# A nanobody against an XRE-family helix-turn-helix domain

Our target was the XRE-family helix-turn-helix domain of a DNA-binding transcriptional regulator from Ruminococcus.

Target sequence: MNYGRVRDLREDADITQKEAAEKLFLHLTQYRRYECGESEIPLHIAINIAKLYGVSLDYIAGLSDDKRGLTKSALTAKETTLVNGFRKLSSTDQGRLLERLEVLLGDEE

Starting nanobody: QVQLQESGGGLVQAGGSLRLSCAVSGISVSTTNFYWYRQAPGKQRELVAIIYSDGGIQYADSAKGRFTISRDNTKNTVYLQMDNLKPEDTAVYYCNAFYNDRNYWGQGTQVTVSS

The predicted pose of the binder on its target:
């Protein structure tokens, strides 16, 4: 599997593969194999790459285009209350809430 | 502007201890990854310890069990406690921050361990 985002993050940070390997406690040869896709990245290494660049693991894996991803730490108290409340609603009431939200967004310019 | 200032180096006998400090300004130690590197004369610099913004910690094999990285959010300072020091620990020790895809380095502090 090719992890092109790992290379892109390193190039955007303007650091060499040697420096990235250093910051991950990896030999340069092994780092190069991970970056180019010759070796699968073990989960603990992928986590450390995510931490190095301050991005989500989902971004590294290509599951999200949002570098930070959605976590409970990314939500405000009000947003957390809204999400938790939404999850407790029936499917019918969820739909009503989403319809109301669309109306409110349409009313605001 | 981001600034890092190391202190706490010096001469110590083998088996002794030192605590290095990295005073940080311009960024918060609680939101940034910090690294301790060292460089002995004639050698490539090497990474000794990491403290991630989330509090996760990693050590080089040479440091495990003897060195402890930590931070104090109130003083905005990163520490490296070095115990059971050996002559091979003799080096200049550097504090490094990696923030917004940029490296910031301190000036280094000399640690000399006599036998």
């Amino acid at each position: 599997m090719n992890y092109g985002r790992v290379r892109d993050l390193r190039e955007d940070a303007d650091i060499t593969q040697k420096e990235a390997a250093e910051k991950l406690f990896l030999h340069l040869t092994q780092y190069r194999r991970y970056e180019c896709g010759e070796s699968e990245i073990p989960l603990h290494i992928a986590i450390n790459i995510a931490k190095l660049y301050g991005v989500s693991l989902d971004y590294i894996a290509g599951l999200s285009d949002d570098k930070r991803g959605l976590t409970k730490s990314a939500l405000t108290a009000k947003e957390t209350t809204l999400v938790n409340g939404f999850r407790k609603l029936s499917s019918t009431d969820q739909g009503r809430l989403l319809e109301r939200l669309e109306v409110l967004l349409g009313d605001e310019e | 502007q981001v600034q890092l200032q190391e202190s706490g180096g010096g001469l110590v006998q083998a088996g002794g201890s030192l605590r290095l400090s990295c005073a940080v300004s311009g960024i918060s130690v609680s939101t940034t990854n910090f690294y301790w590197y060292r460089q002995a004369p004639g050698k490539q610099r090497e990474l000794v310890a990491i403290i991630y913004s989330d509090g996760g910690i990693q050590y080089a094999d040479s440091a495990k069990g003897r060195f402890t990285i930590s931070r104090d959010n109130t003083k905005n300072t990163v520490y490296l406690q070095m115990d059971n020091l050996k002559p091979e620990d003799t080096a200049v020790y550097y504090c490094n921050a990696f923030y917004n895809d940029r490296n910031y380095w301190g000036q280094g502090t000399q640690v000399t361990v006599s036998s």

The site was largely helical. The target offered charges at Glu19, Glu22, Lys23 and Lys51, a hydrophobic patch formed by Ala13, Ile15, Leu52 and Tyr53, and an aromatic ring on a loop at Phe25.

Every structure and binding outcome here was computed, and none was measured. Numbering runs sequentially along each chain, with no antibody scheme. Each mutant was made from the current lead, initially the starting nanobody, and compared with it.

## CDR3 and the edge of CDR2

Let's begin with N96R, which was predicted to come out far behind the current lead. The binder's Asn96 had hydrogen-bonded to the target's Lys23, and with arginine no reliable binding pose emerged. A long, positive side chain was probably a poor neighbor for that lysine.

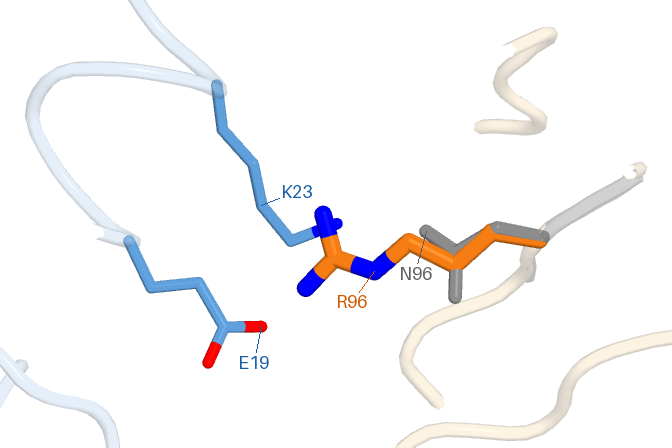
N96R laid onto the earlier pose near the target's Glu19 and Lys23, with the old side chain gray, the new one orange and target residues blue. Only one of the repeated predictions is pictured each time, with dashes for its possible hydrogen bonds; only those that persist from model to model count as bonds in the text.

Swapping in N103F left an about equally good binder, by prediction. The asparagine had hydrogen-bonded to the target's Glu19 and Lys23, whereas the ring lay against Ala13, Ile15 and Lys23. The binder's Phe98 lost some packing, and one salt bridge gave way to another elsewhere. The trade seemed even, and the lead stayed.

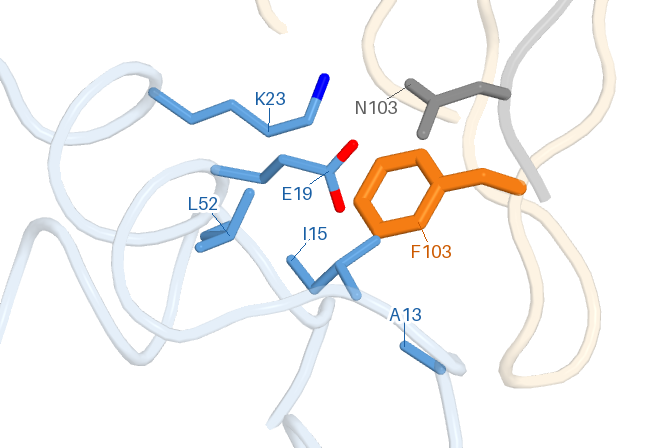
N103F with the target's Ala13, Ile15, Glu19, Lys23 and Leu52.

With D54M and N103S together, the target was expected to be held more weakly. Methionine exchanged a salt bridge to the target's Lys51 for contact with Gly54, while serine only grazed Lys23, giving up the asparagine's hydrogen bonds. Either loss could have mattered.

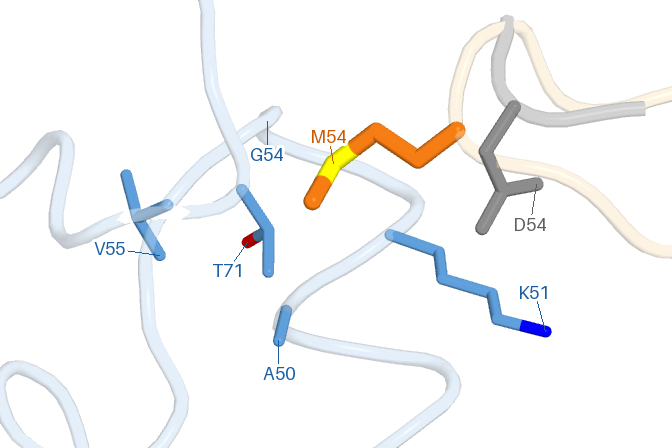
D54M, with the old binder laid onto the new pose, near the target's Lys51, Gly54 and Val55.

For the G56S mutant, the predicted affinity improved. The glycine in CDR2 had made no lasting contact, but serine hydrogen-bonded to the target's Lys51. Its hydroxyl apparently gave the lysine another partner for very little bulk. This became the current lead.

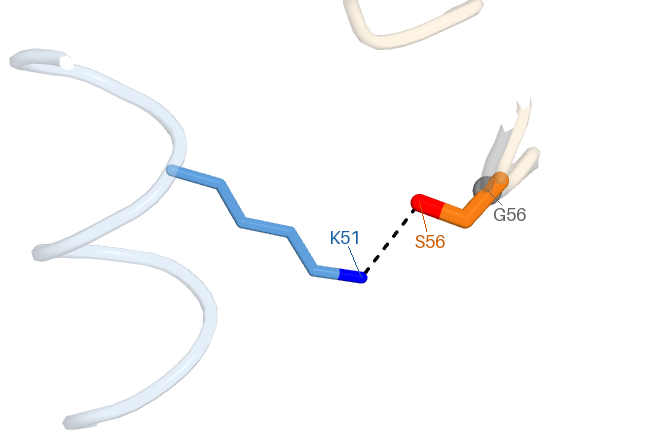
G56S beside the target's Lys51.

Where N96Y and F98Y were both made, computed affinity fell sharply, and the complex could not be modelled with confidence. Look at what these CDR3 positions had been doing: Asn96 bonded to the target's Lys23, and Phe98 sat against that lysine and the whole hydrophobic patch. Extra bulk at one or a buried hydroxyl at the other might have been responsible.

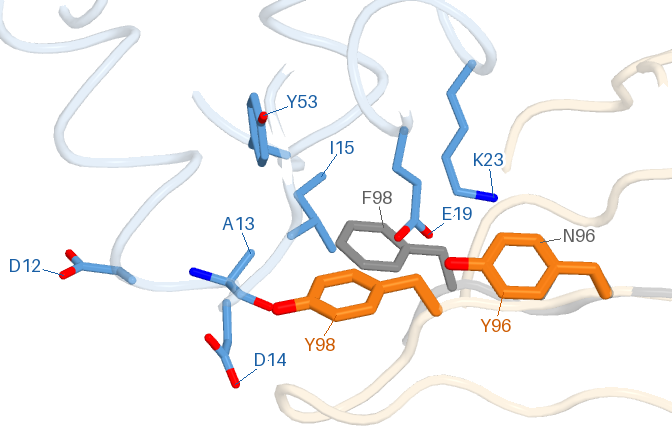
N96Y and F98Y laid onto the earlier pose, near the target's Ala13, Ile15, Glu19, Lys23 and Tyr53.

## CDR2 against Phe25 and Lys51

S56D came out level with the current lead in the predictions. The serine's hydrogen bond to the target's Lys51 became a salt bridge. A small polar partner seemed to be enough, perhaps because a charge costs more to pull out of water. Serine stayed.

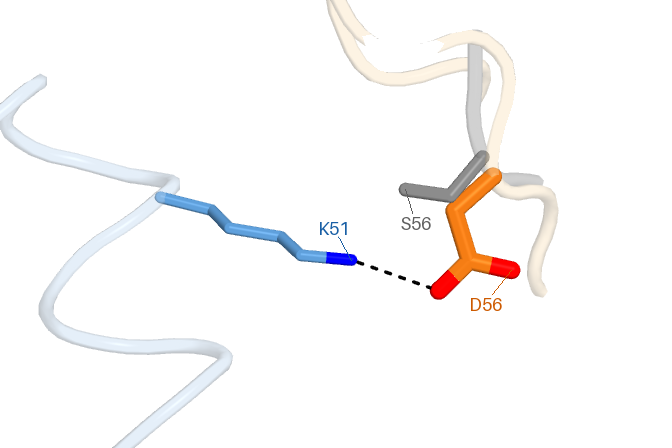
S56D beside the target's Lys51.

Putting in I50F gave a much weaker predicted binder. Like the isoleucine, the new CDR2 ring rested on the target's Phe25. But the binder's framework lost contacts, Leu47 with the target's Lys23 and Ala60 with Phe25, suggesting that the ring crowded its neighbors away.

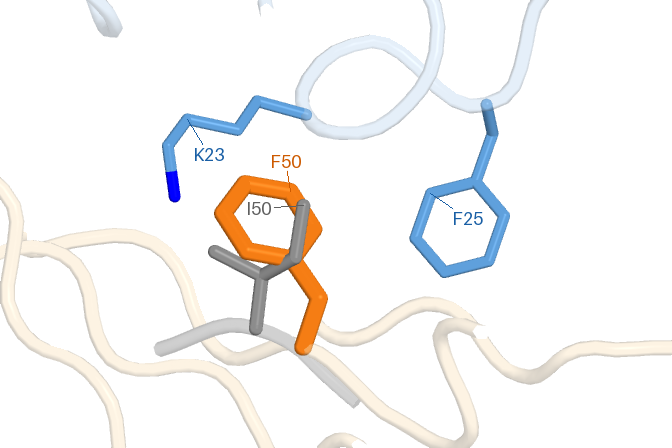
I50F with the target's Lys23 and Phe25.

With S56G and Y59L, the modelled hold on the target loosened. Returning to glycine removed the hydrogen bond to the target's Lys51, while CDR2 position 59 only brushed the target's Phe25 with either side chain. The lost bond was the likelier cause, given what serine had added earlier.

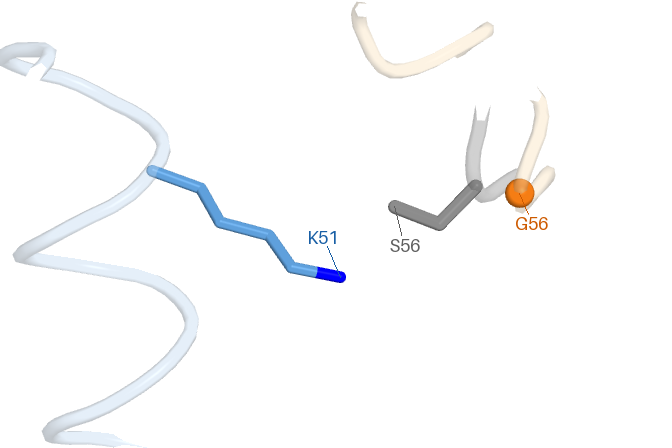
S56G beside the target's Lys51.

For the Y52F mutant, predicted affinity held steady. Both rings lay against the target's Lys51, and the binder's Gln58 picked up a hydrogen bond to the target's Asn48. The hydroxyl at this CDR2 position appeared dispensable, and the lead was unchanged.

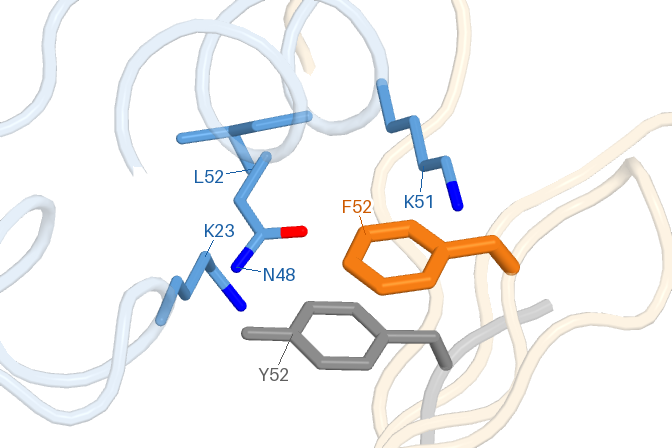
Y52F with the target's Lys23, Asn48, Lys51 and Leu52.

Where I50Y was made, computed affinity dropped. Tyrosine kept the isoleucine's contact with the target's Phe25, and the small shifts elsewhere did not clearly explain the result. As with phenylalanine, a ring may simply have fitted less well.

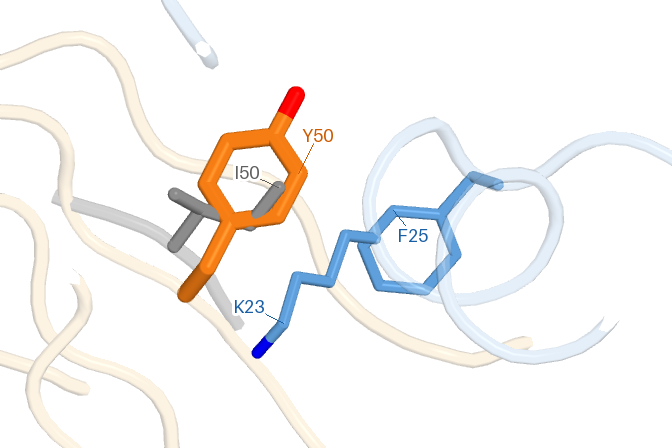
I50Y with the target's Lys23 and Phe25.

## Around Lys23 and the hydrophobic patch

N96K was predicted to finish far behind the current lead. In place of the asparagine's hydrogen bond to the target's Lys23, we had no dependable pose to inspect. This echoed arginine, and again length and positive charge were the suspects.

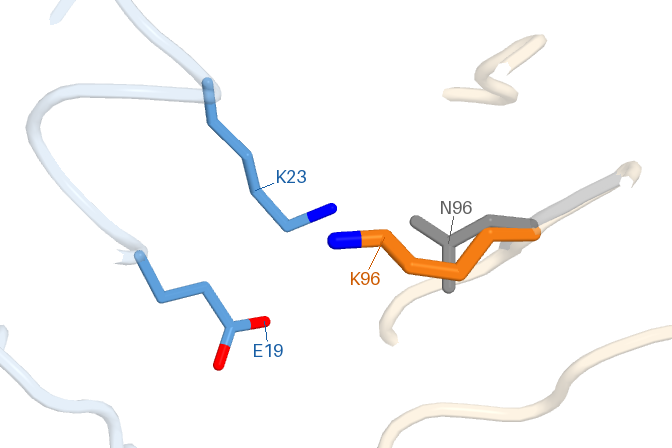
N96K laid onto the earlier pose near the target's Glu19 and Lys23.

Swapping in Y35F and Y52W made a stronger predicted binder. In CDR1, phenylalanine kept the tyrosine's contact with the target's Lys23. At position 52, where tyrosine had rested on the target's Lys51, tryptophan also covered Asn48 and Leu52, and the binder's Gln58 bonded to Asn48. The broader ring offered a plausible explanation, but neither mutation was tried alone. Both entered the current lead.

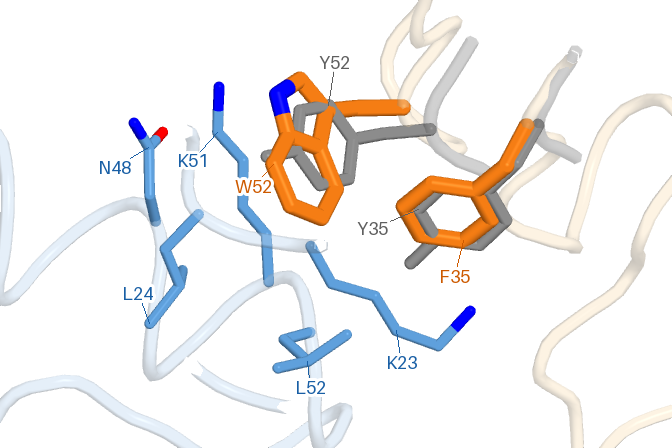
Y35F and Y52W with the target's Lys23, Asn48, Lys51 and Leu52.

With Q58D and N103Y, the target was expected to be held far more weakly. The shorter aspartate stayed against the target's Phe25 but lost the hydrogen bond to Asn48. Tyrosine traded bonds to the target's Glu19 and Lys23 for packing on the patch and a bond to the Leu52 backbone. Meanwhile, the binder's Arg45 lost its salt bridge to the target's Glu22. Phenylalanine had been tolerated at 103, which cast some suspicion on Q58D without settling the matter.

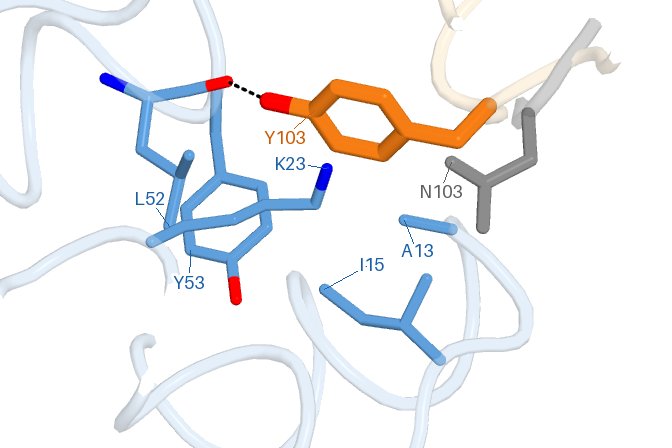
N103Y, with the old binder laid onto the new pose, near the target's Ala13, Ile15, Lys23, Leu52 and Tyr53.

For the mutant carrying S56D and F98H, predicted affinity declined steeply. Aspartate again turned the hydrogen bond with the target's Lys51 into a salt bridge, which had been harmless in an earlier lead. Histidine, however, touched only the target's Ala13, where phenylalanine had spanned the patch and Lys23. The smaller, more polar ring was probably the main cause.

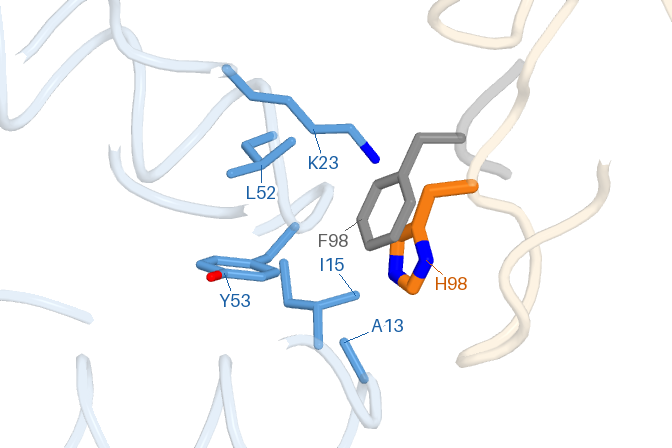
F98H with the target's Ala13, Ile15, Lys23, Leu52 and Tyr53.

Where F35E and Y59L were combined, computed affinity fell a long way. Glutamate replaced ring packing against the target's Lys23 with a salt bridge. Position 59 still only skimmed the target's Phe25, and the binder's Ala60 lost touch with it. Remember that much of a lysine is hydrocarbon: covering that stem may have been worth more than pairing the charge, although Y59L could have contributed.

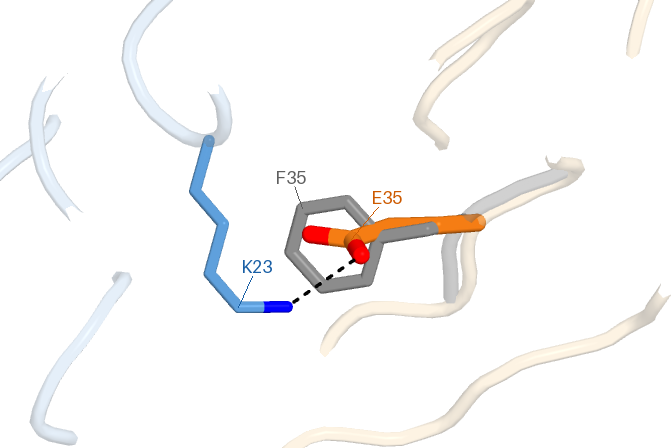
F35E, with the old binder laid onto the new pose, beside the target's Lys23.

## From the Asp14 loop to Phe25

N103K came out ahead of the current lead in the predictions. Lysine gave up the asparagine's bonds to the target's Glu19 and Lys23 and hydrogen-bonded to the backbone of Asp14. Nearby, the binder's Tyr99 met the target's Gly54, and its Asn100 formed a backbone-to-backbone bond with the target's Leu52. The long side chain may have let CDR3 settle more favorably. This became the current lead.

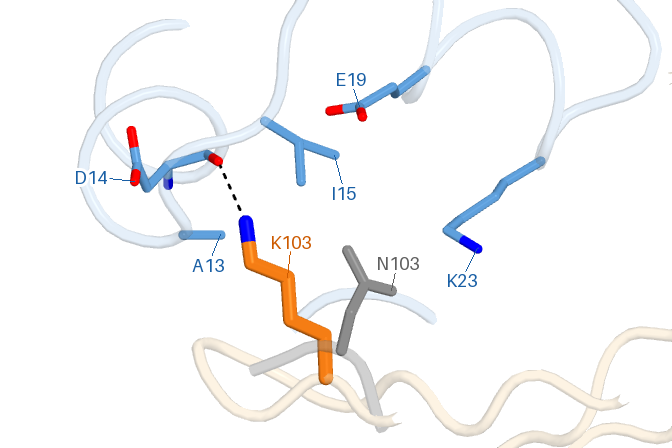
N103K with the target's Ala13, Asp14, Ile15, Glu19 and Lys23.

Introducing I50Y into this lead left a far weaker predicted binder. Contact with the target's Phe25 again survived, but the framework's Tyr37 and Arg45 let go of the target's Glu22, and its Leu47 left Lys23. Once more, a ring here seemed to unseat the surrounding surface.

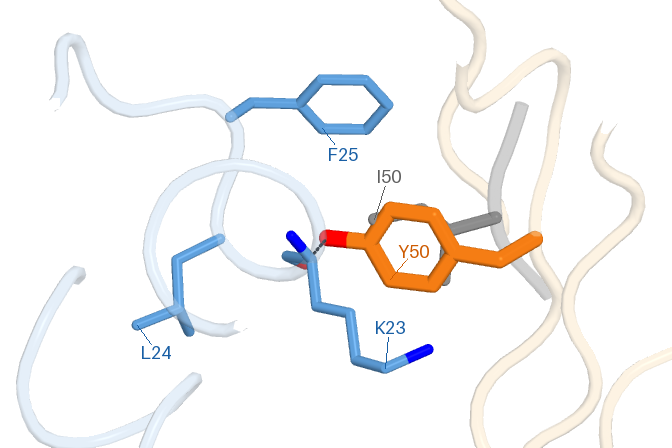
I50Y with the target's Lys23, Leu24 and Phe25.

With F35V and N96D, the modelled hold on the target was much weaker. Both positions had engaged the target's Lys23, through packing and a hydrogen bond respectively, and neither replacement kept a consistent contact. Notice that aspartate formed no salt bridge despite its charge. The binder's Arg45 also ended up near that lysine, a likely repulsion. The two mutations' effects could not be separated.

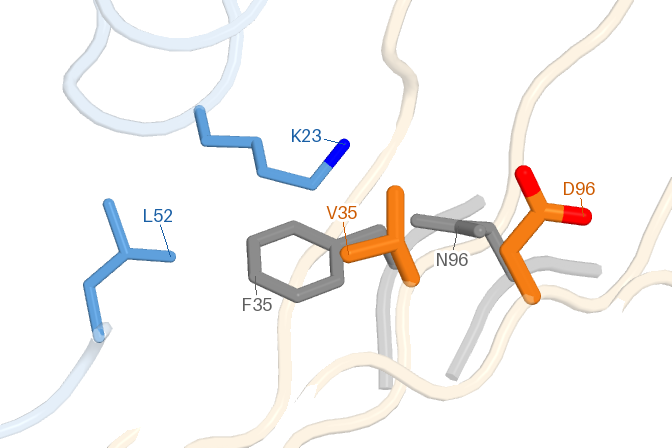
F35V and N96D with the target's Lys23 and Leu52.

## What this target wants from a binder

The best design overall carried Y35F, Y52W, G56S and N103K. It was predicted to bind far better than the starting nanobody, with a confidently modelled interface.

Final sequence: QVQLQESGGGLVQAGGSLRLSCAVSGISVSTTNFFWYRQAPGKQRELVAIIWSDGSIQYADSAKGRFTISRDNTKNTVYLQMDNLKPEDTAVYYCNAFYNDRKYWGQGTQVTVSS

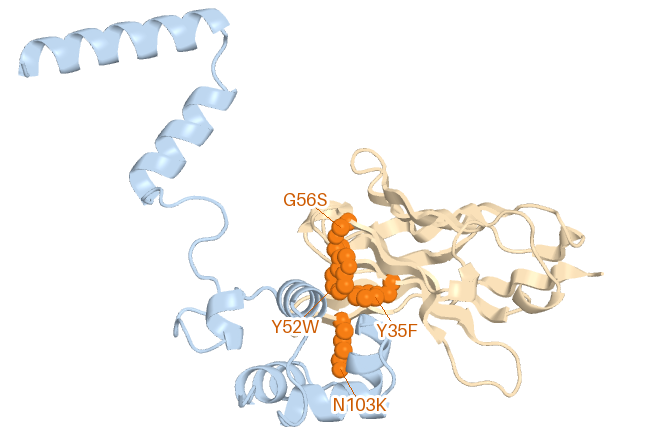
The whole final complex, with the target pale blue, the binder pale orange and side chains that differ from the start as orange spheres.

The predictions favored surrounding the target's Lys23 with neutral side chains: an aromatic ring at binder position 35, a small amide at 96, and the framework's Tyr37 and Leu47. They favored phenylalanine at 98 for the hydrophobic patch, and lysine at 103 to reach the target's Asp14 backbone.

Around the target's Lys51, they favored a ring at binder position 52, with tryptophan best when accompanied by Phe35, and a small polar partner at 56. The best design also kept its Asp54 paired with that lysine, its Gln58 with the target's Asn48, and its Arg45 with the target's Glu22. Against the target's Phe25, isoleucine was the preferred residue at 50.

The predictions argued against rings at binder position 50 and long, positive side chains at 96. On evidence from paired mutations only, they also discouraged more polar rings at 98 and giving up the ring at 35, even for a salt bridge.